A methionine sits on a loop near the start of this target's chain, where several side chains of the starting nanobody gathered around it. The target is a MoaD/ThiS family protein from Desulfurococcaceae.

Target sequence: MPRIIVEYKMWLREKIGKEYEELELSPGSTLADLVTELVSKYSVLKNIMGDHGGTGLITLVNGRTVPSNYVLKDGDKVIVLPPVSGG

Starting nanobody: QVQLVESGGGLVQAGGSLRLSCAASGRTFFNYMIGWFRQAPGKERDIVAAISHYGEDAYYADSVKGRFTISRDNAKNTVYLQMNSLKPEDTAVYYCNALPAPGEGEPGGRSWGQGTQVTVSS

Predicted complex (target, then binder):
């Protein structure tokens, strides 16, 4: 099963309460699947998605922009940035 | 839509400095978080830095922390990347874009500009 690192940047670090976490995903999980899981896990992310018309989280996989159907691989690092200023 | 044009690249010796500019036209500039990316020959286009809508917070890739500074002047519709202590491995075409930026091969997203070449000689 792929193990990935999710890193939370900018004001998300404080709202999530951690700078990063490791997650183990089902084989074939995509970036979109990961985002769904994170939104279900953290109310701040759910609120961001609902409050901004579904613009979504800003995500970078290994420092790159990738399509939402990108299949996550073992060792991938996913950086999450907030799509709006935190206030 | 916002349209972004990169400038300020050039040839510089290692240890030198350059300031890149990302000038916006069109729609309201401050609606966007802006990212700088770079692409060396044969490599992917990687994030370098990102700056929040009003410049209150920034993200830097580990490889440039302490050497590069991103800033924005919303009155001038411009984002800057101040690059200090340049190394040969910083040689790349530098691009800016609004975030979320289009994924590799993703249809329908905002396109990438031509970028600005930075070449750091040893």
């Amino acid at each position: 099963m792929p193990r990935i690192i999710v890193e939370y940047k900018m004001w998300l670090r404080e709202k999530i309460g951690k700078e990063y976490e490791e997650l183990e995903l089902s084989p074939g999980s995509t970036l979109a699947d990961l985002v769904t899981e994170l939104v279900s896990k953290y109310s701040v992310l759910k609120n961001i998605m609902g409050d901004h018309g579904g613009t979504g989280l800003i995500t970078l996989v290994n420092g790159r922009t990738v399509p939402s159907n990108y299949v996550l691989k073992d060792g991938d690092k996913v950086i999450v940035l907030p799509p709006v200023s935190g206030g | 839509q916002v349209q972004l044009v990169e400038s300020g690249g050039g040839l510089v010796q290692a240890g030198g400095s350059l300031r890149l500019s990302c000038a916006a036209s069109g729609r309201t500039f401050f609606n966007y978080m802006i990212g700088w990316f770079r692409q060396a020959p044969g490599k992917e286009r990687d994030i370098v830095a990102a700056i929040s809508h009003y410049g209150e917070d920034a993200y830097y890739a580990d490889s440039v922390k302490g050497r590069f500074t991103i800033s924005r002047d919303n009155a001038k519709n411009t984002v800057y990347l101040q690059m200090n202590s340049l190394k040969p491995e910083d040689t790349a075409v530098y691009y800016c874009n609004a975030l979320p930026a289009p994924g590799e091969g993703e249809p329908g997203g905002r396109s990438w500009g031509q970028g600005t070449q930075v070449t750091v000689s040893s």

All structures and outcomes here were computed by a prediction model, not measured. Each candidate was built on, and compared with, the best design so far, called the reference.

That methionine, the target's M10, lay against binder M33 and D57. The nanobody's framework also took part, with F37, E44 and I47 together covering target L60, G63, R64 and T65.

The first candidate, L99->Q in CDR3, was predicted to bind far more weakly. The leucine had rested against target I58, and with glutamine the model could not place the binder reliably. A polar amide is probably a poor partner for that hydrophobic side chain.

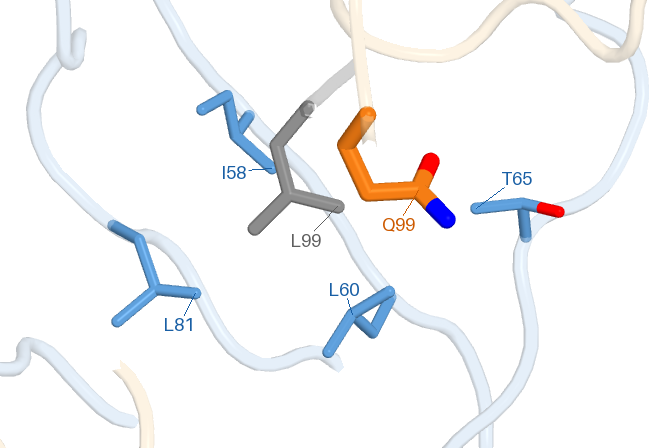
L99->Q near target I58 and L60, with the old side chain in gray, the new one in orange and target residues in blue. Dashes in these pictures mark polar contacts in a single prediction; the text counts only contacts that most of the models share.

H53->P and D57->G, both in CDR2, ranked worse. Proline kept the histidine's contact with target V84, but glycine only grazed M10, where the aspartate had nestled. Binder E44 gained a salt bridge to target R64, while binder F37 lost target L60. Thinner cover over M10 may explain the drop, though neither edit was isolated.

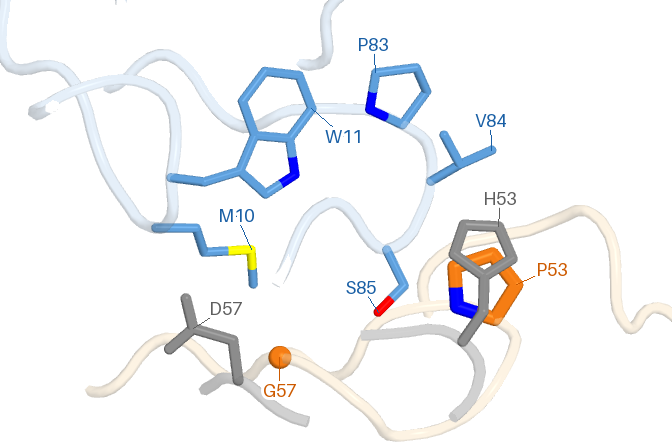
H53->P and D57->G beside target M10, V84 and S85.

With Y59->E in CDR2, predicted affinity fell steeply. The tyrosine had spanned target K9, I79 and L81, and the variant had no dependable pose. Glutamate might seem a match for the lysine, but it probably cannot replace a broad ring against two hydrophobic residues.

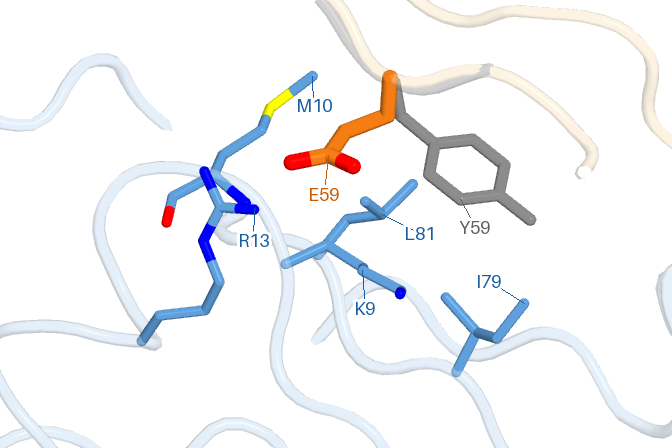
Y59->E laid onto the earlier design's pose, near target K9, I79 and L81.

P102->V and G108->L in CDR3 gave a candidate expected to be a stronger binder. The proline's backbone had hydrogen-bonded to target T65. Valine instead settled against target L31, V35 and T59 and made a backbone-to-backbone hydrogen bond with target L57. Unlike proline, valine has a backbone NH to donate, which may have helped the loop reseat.

Nearby, binder L99 gained target L60, P100 gained target T65, and A101 gained target G56. Position 108 had no lasting contact before or after, so valine is the likelier contributor, though it was not tested alone. Both edits were carried forward.

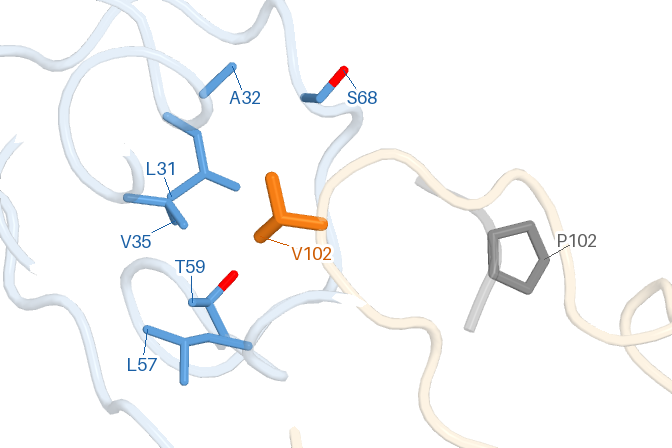
P102->V near target L31, V35, L57 and T59, with the old binder laid onto the new pose.

D57->L in CDR2, with P100->F and A101->R in CDR3, was far inferior by the score. The original residues had touched target M10, T65 and G56 respectively, and the variant could not be docked with confidence. Two much larger side chains may have crowded CDR3, but the blame cannot be divided.

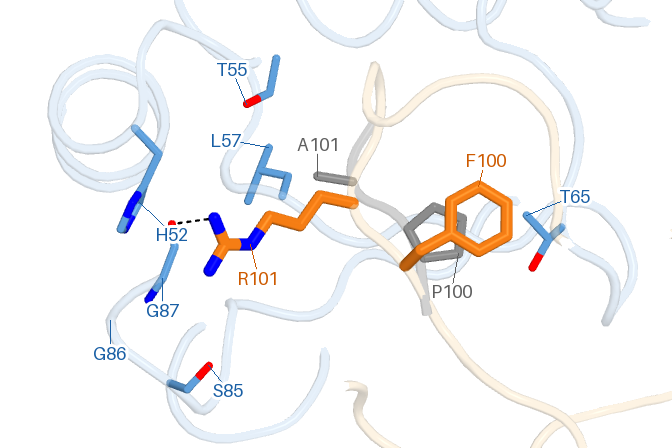
A101->R and P100->F near target H52, T55 and T65.

N31->S in CDR1, with L99->I and E104->D in CDR3, ranked much worse. Binder position 31 still only brushed target V84, and D104 picked up a faint contact with target G54. The clearer change was that isoleucine kept target I58 but lost L60. It branches closer to the backbone than leucine, so shape may matter here as well as hydrophobicity.

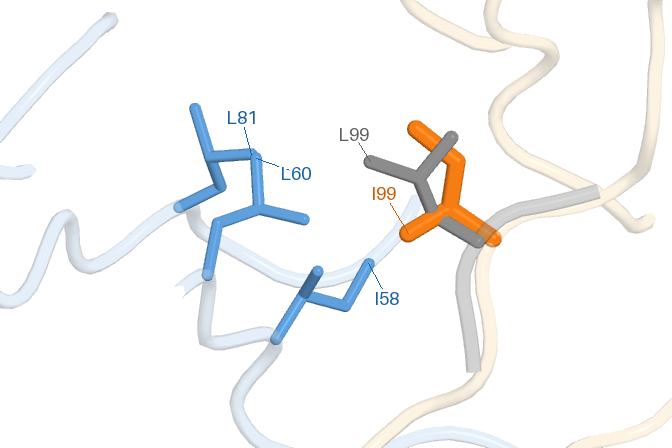
L99->I beside target I58, L60 and L81.

The CDR3 pair L99->Y and A101->G was predicted to bind much more weakly. No trustworthy pose remained to replace the contacts with target I58, L60 and G56. Tyrosine may be too bulky for the leucine's place, and glycine may have loosened the loop.

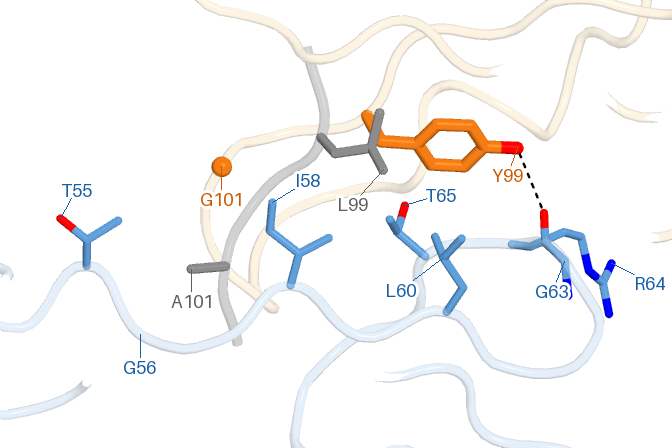
L99->Y and A101->G near target G56, I58 and L60.

Y32->W in CDR1 was expected to be a weaker binder. The tyrosine had only skimmed target V84, and the larger tryptophan found no consistent partner. So small a contact change does not really explain the result.

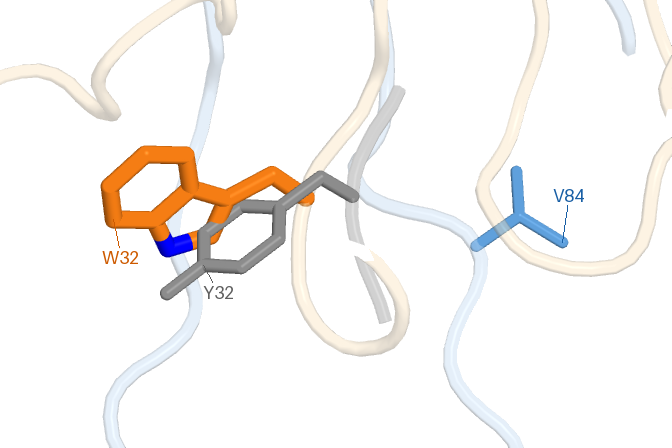
Y32->W with target V84.

Combining N31->R, D57->G and A101->P, one edit in each CDR, made predicted affinity fall sharply. Arginine remained at the fringe of target V84, and proline added target T55 to the existing G56 contact. However, glycine again gave up most of the contact with M10, and binder L99 lost target L60. Those losses plausibly outweighed the gain.

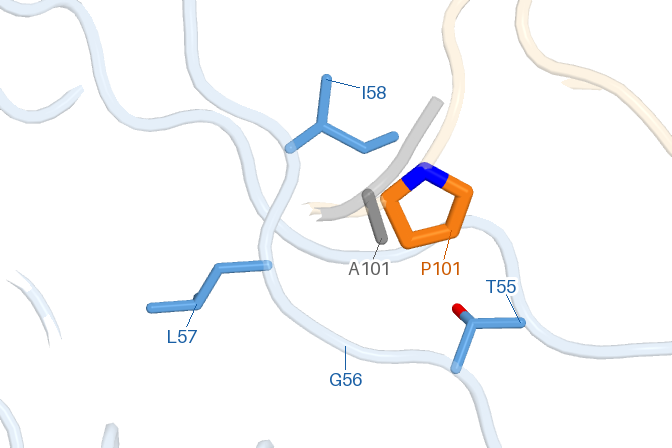
A101->P beside target T55 and G56.

A50->P and Y59->I in CDR2 ranked far worse. The alanine had been at the edge of target M10 and the tyrosine across K9, I79 and L81, and the model found no convincing arrangement without them. Proline could have distorted the binder's strand, or isoleucine could have lacked the reach.

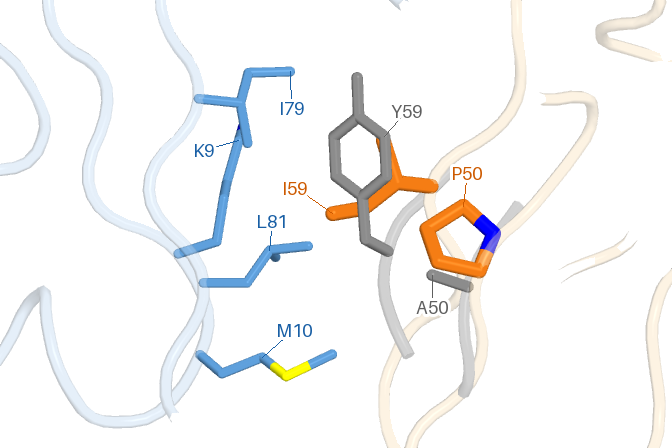
Y59->I and A50->P near target K9, M10, I79 and L81.

N31->R in CDR1, with H53->P and Y54->D in CDR2, was predicted to bind more tightly. Y54 had made no regular contact, whereas aspartate sat against target S85 and hydrogen-bonded to it, with a backbone bond as well. A short carboxylate is a natural partner for a serine hydroxyl.

P53 touched S85 more lightly than the histidine had, and R31 was clear of the target. Both edits had also appeared in lower-ranked candidates, which points toward D54 without proving it. All three entered the reference.

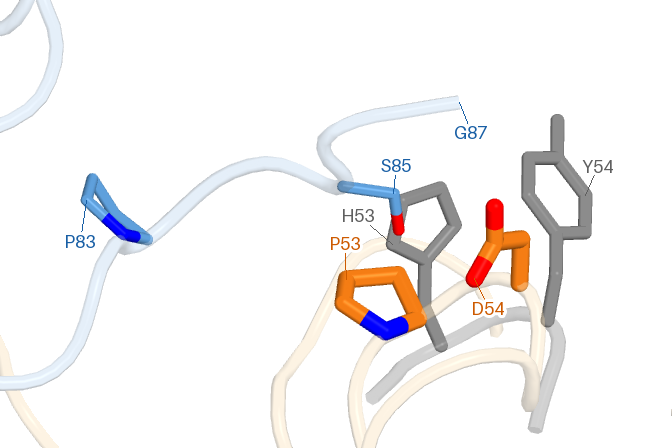
H53->P and Y54->D beside target P83 and S85.

G103->P in CDR3 left predicted affinity about the same. Glycine had been loosely beside target S68, and proline reached target M49, but binder V102 lost target T59. The trade may have cancelled out, and the edit was not kept.

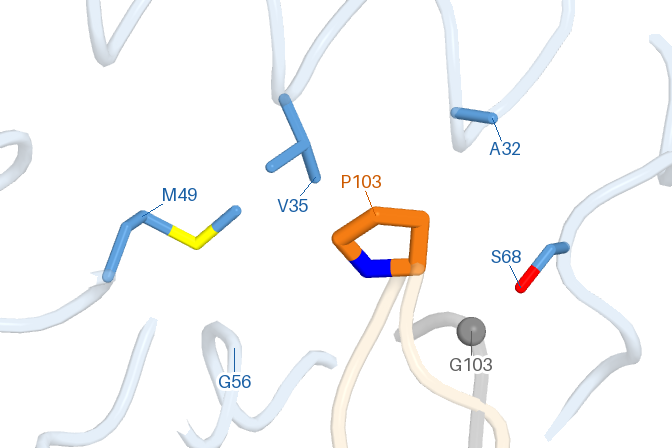
G103->P near target V35, M49 and S68.

D57->S and A58->G in CDR2 were far inferior by the score. Serine made only a glancing contact with target M10, and G58 lay loosely near K9, M10 and L81. Binder D54 lost its backbone bond to target S85, and L99 again lost target L60. The pair seems to have unsettled the interface well beyond the edited positions.

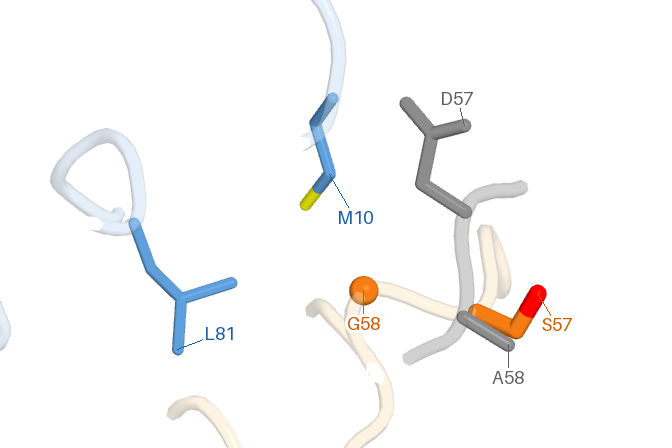
D57->S and A58->G near target M10 and L81, with the old binder laid onto the new pose.

S52->T and Y59->M, also in CDR2, ranked about level with the reference. Threonine fitted more closely against target M10, and methionine covered K9, M10, I79 and L81. This suggests that a long, flexible hydrophobic chain can stand in for the ring. Binder M33 and P53 gained target V84, but D54 lost its hold on S85, perhaps offsetting the gains. The reference stayed.

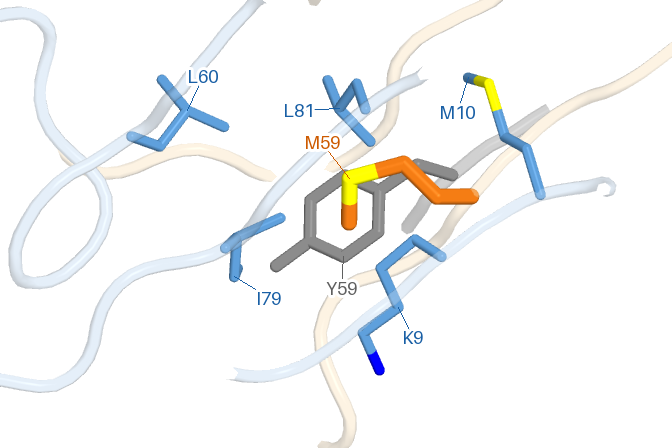
Y59->M against target K9, M10, I79 and L81.

With A101->E alone in CDR3, predicted affinity rose. Alanine had simply rested on target G56. Glutamate hydrogen-bonded to target H52 and to the backbone of T55, and also lay against P83. Its length and carboxylate appear to suit these polar partners in a way that the arginine, glycine and proline of earlier combinations could not. This candidate became the reference.

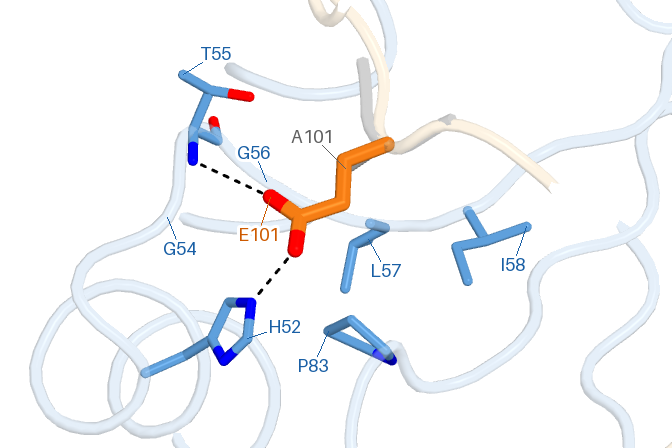
A101->E among target H52, T55 and P83.

Y32->L in CDR1 and R110->L in CDR3 were expected to give a weaker binder. Neither position held a stable contact before or after. Binder P53 gained target V84 and E101 gained target I58, but D54 lost its bonds to S85. The effect looks indirect, and since both replacements of Y32 came with a drop, that tyrosine may help shape the binder's loops.

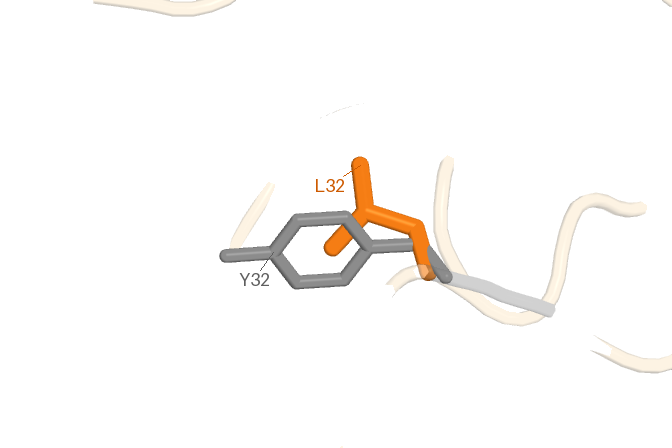
Y32->L, with no target residue close enough to be drawn.

Y59->E in CDR2, paired with G103->T in CDR3, ranked far worse. The tyrosine's contacts with target K9, I79 and L81 and the glycine's slight one with S68 gave way to an uncertain pose. Y59->E had done the same alone in the starting design, making it the likely cause.

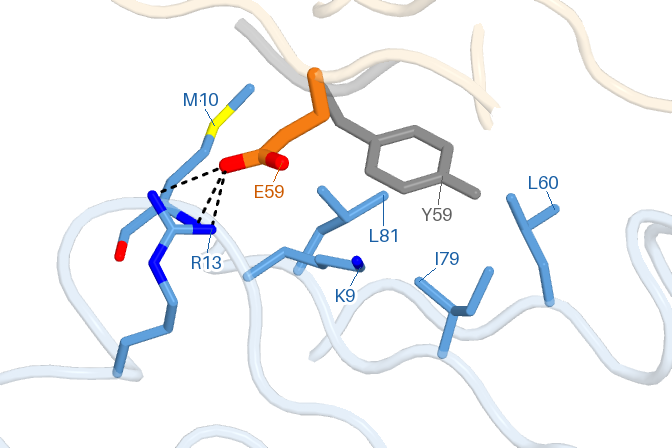
Y59->E near target K9, I79 and L81.

The best design overall was the A101->E candidate, which also carried N31->R, H53->P, Y54->D, P102->V and G108->L. It had a confidently modelled interface and was predicted to bind far more tightly than the starting nanobody.

Final sequence: QVQLVESGGGLVQAGGSLRLSCAASGRTFFRYMIGWFRQAPGKERDIVAAISPDGEDAYYADSVKGRFTISRDNAKNTVYLQMNSLKPEDTAVYYCNALPEVGEGEPLGRSWGQGTQVTVSS

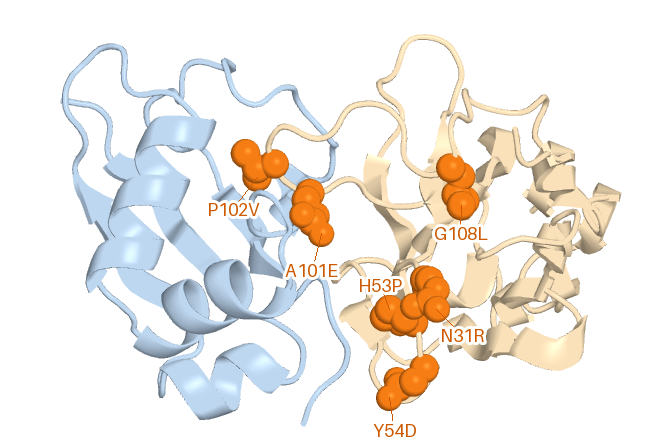
The whole final complex, with the target in pale blue, the binder in pale orange and the side chains that differ from the start as orange spheres.

For this target, the predictions favor well-fitted hydrophobic side chains at three binder positions. Leucine at 99 bridges target I58 and L60. Tyrosine at 59, or possibly methionine, covers target K9, I79 and L81. Valine at 102 tucks against target L31, V35 and T59 while its backbone pairs with target L57. Around them, binder M33 and D57 hold target M10, and framework F37, E44 and I47 cover target L60 and the G63 to T65 loop.

The predictions also favor acidic side chains where they find hydrogen-bond partners: glutamate at binder 101 for target H52 and T55, and probably aspartate at binder 54 for target S85. They argue against glutamate at binder 59 and against a polar, bulkier or differently branched residue at 99. Replacing binder D57 or Y32 also looks risky, although D57 was only ever changed alongside other residues.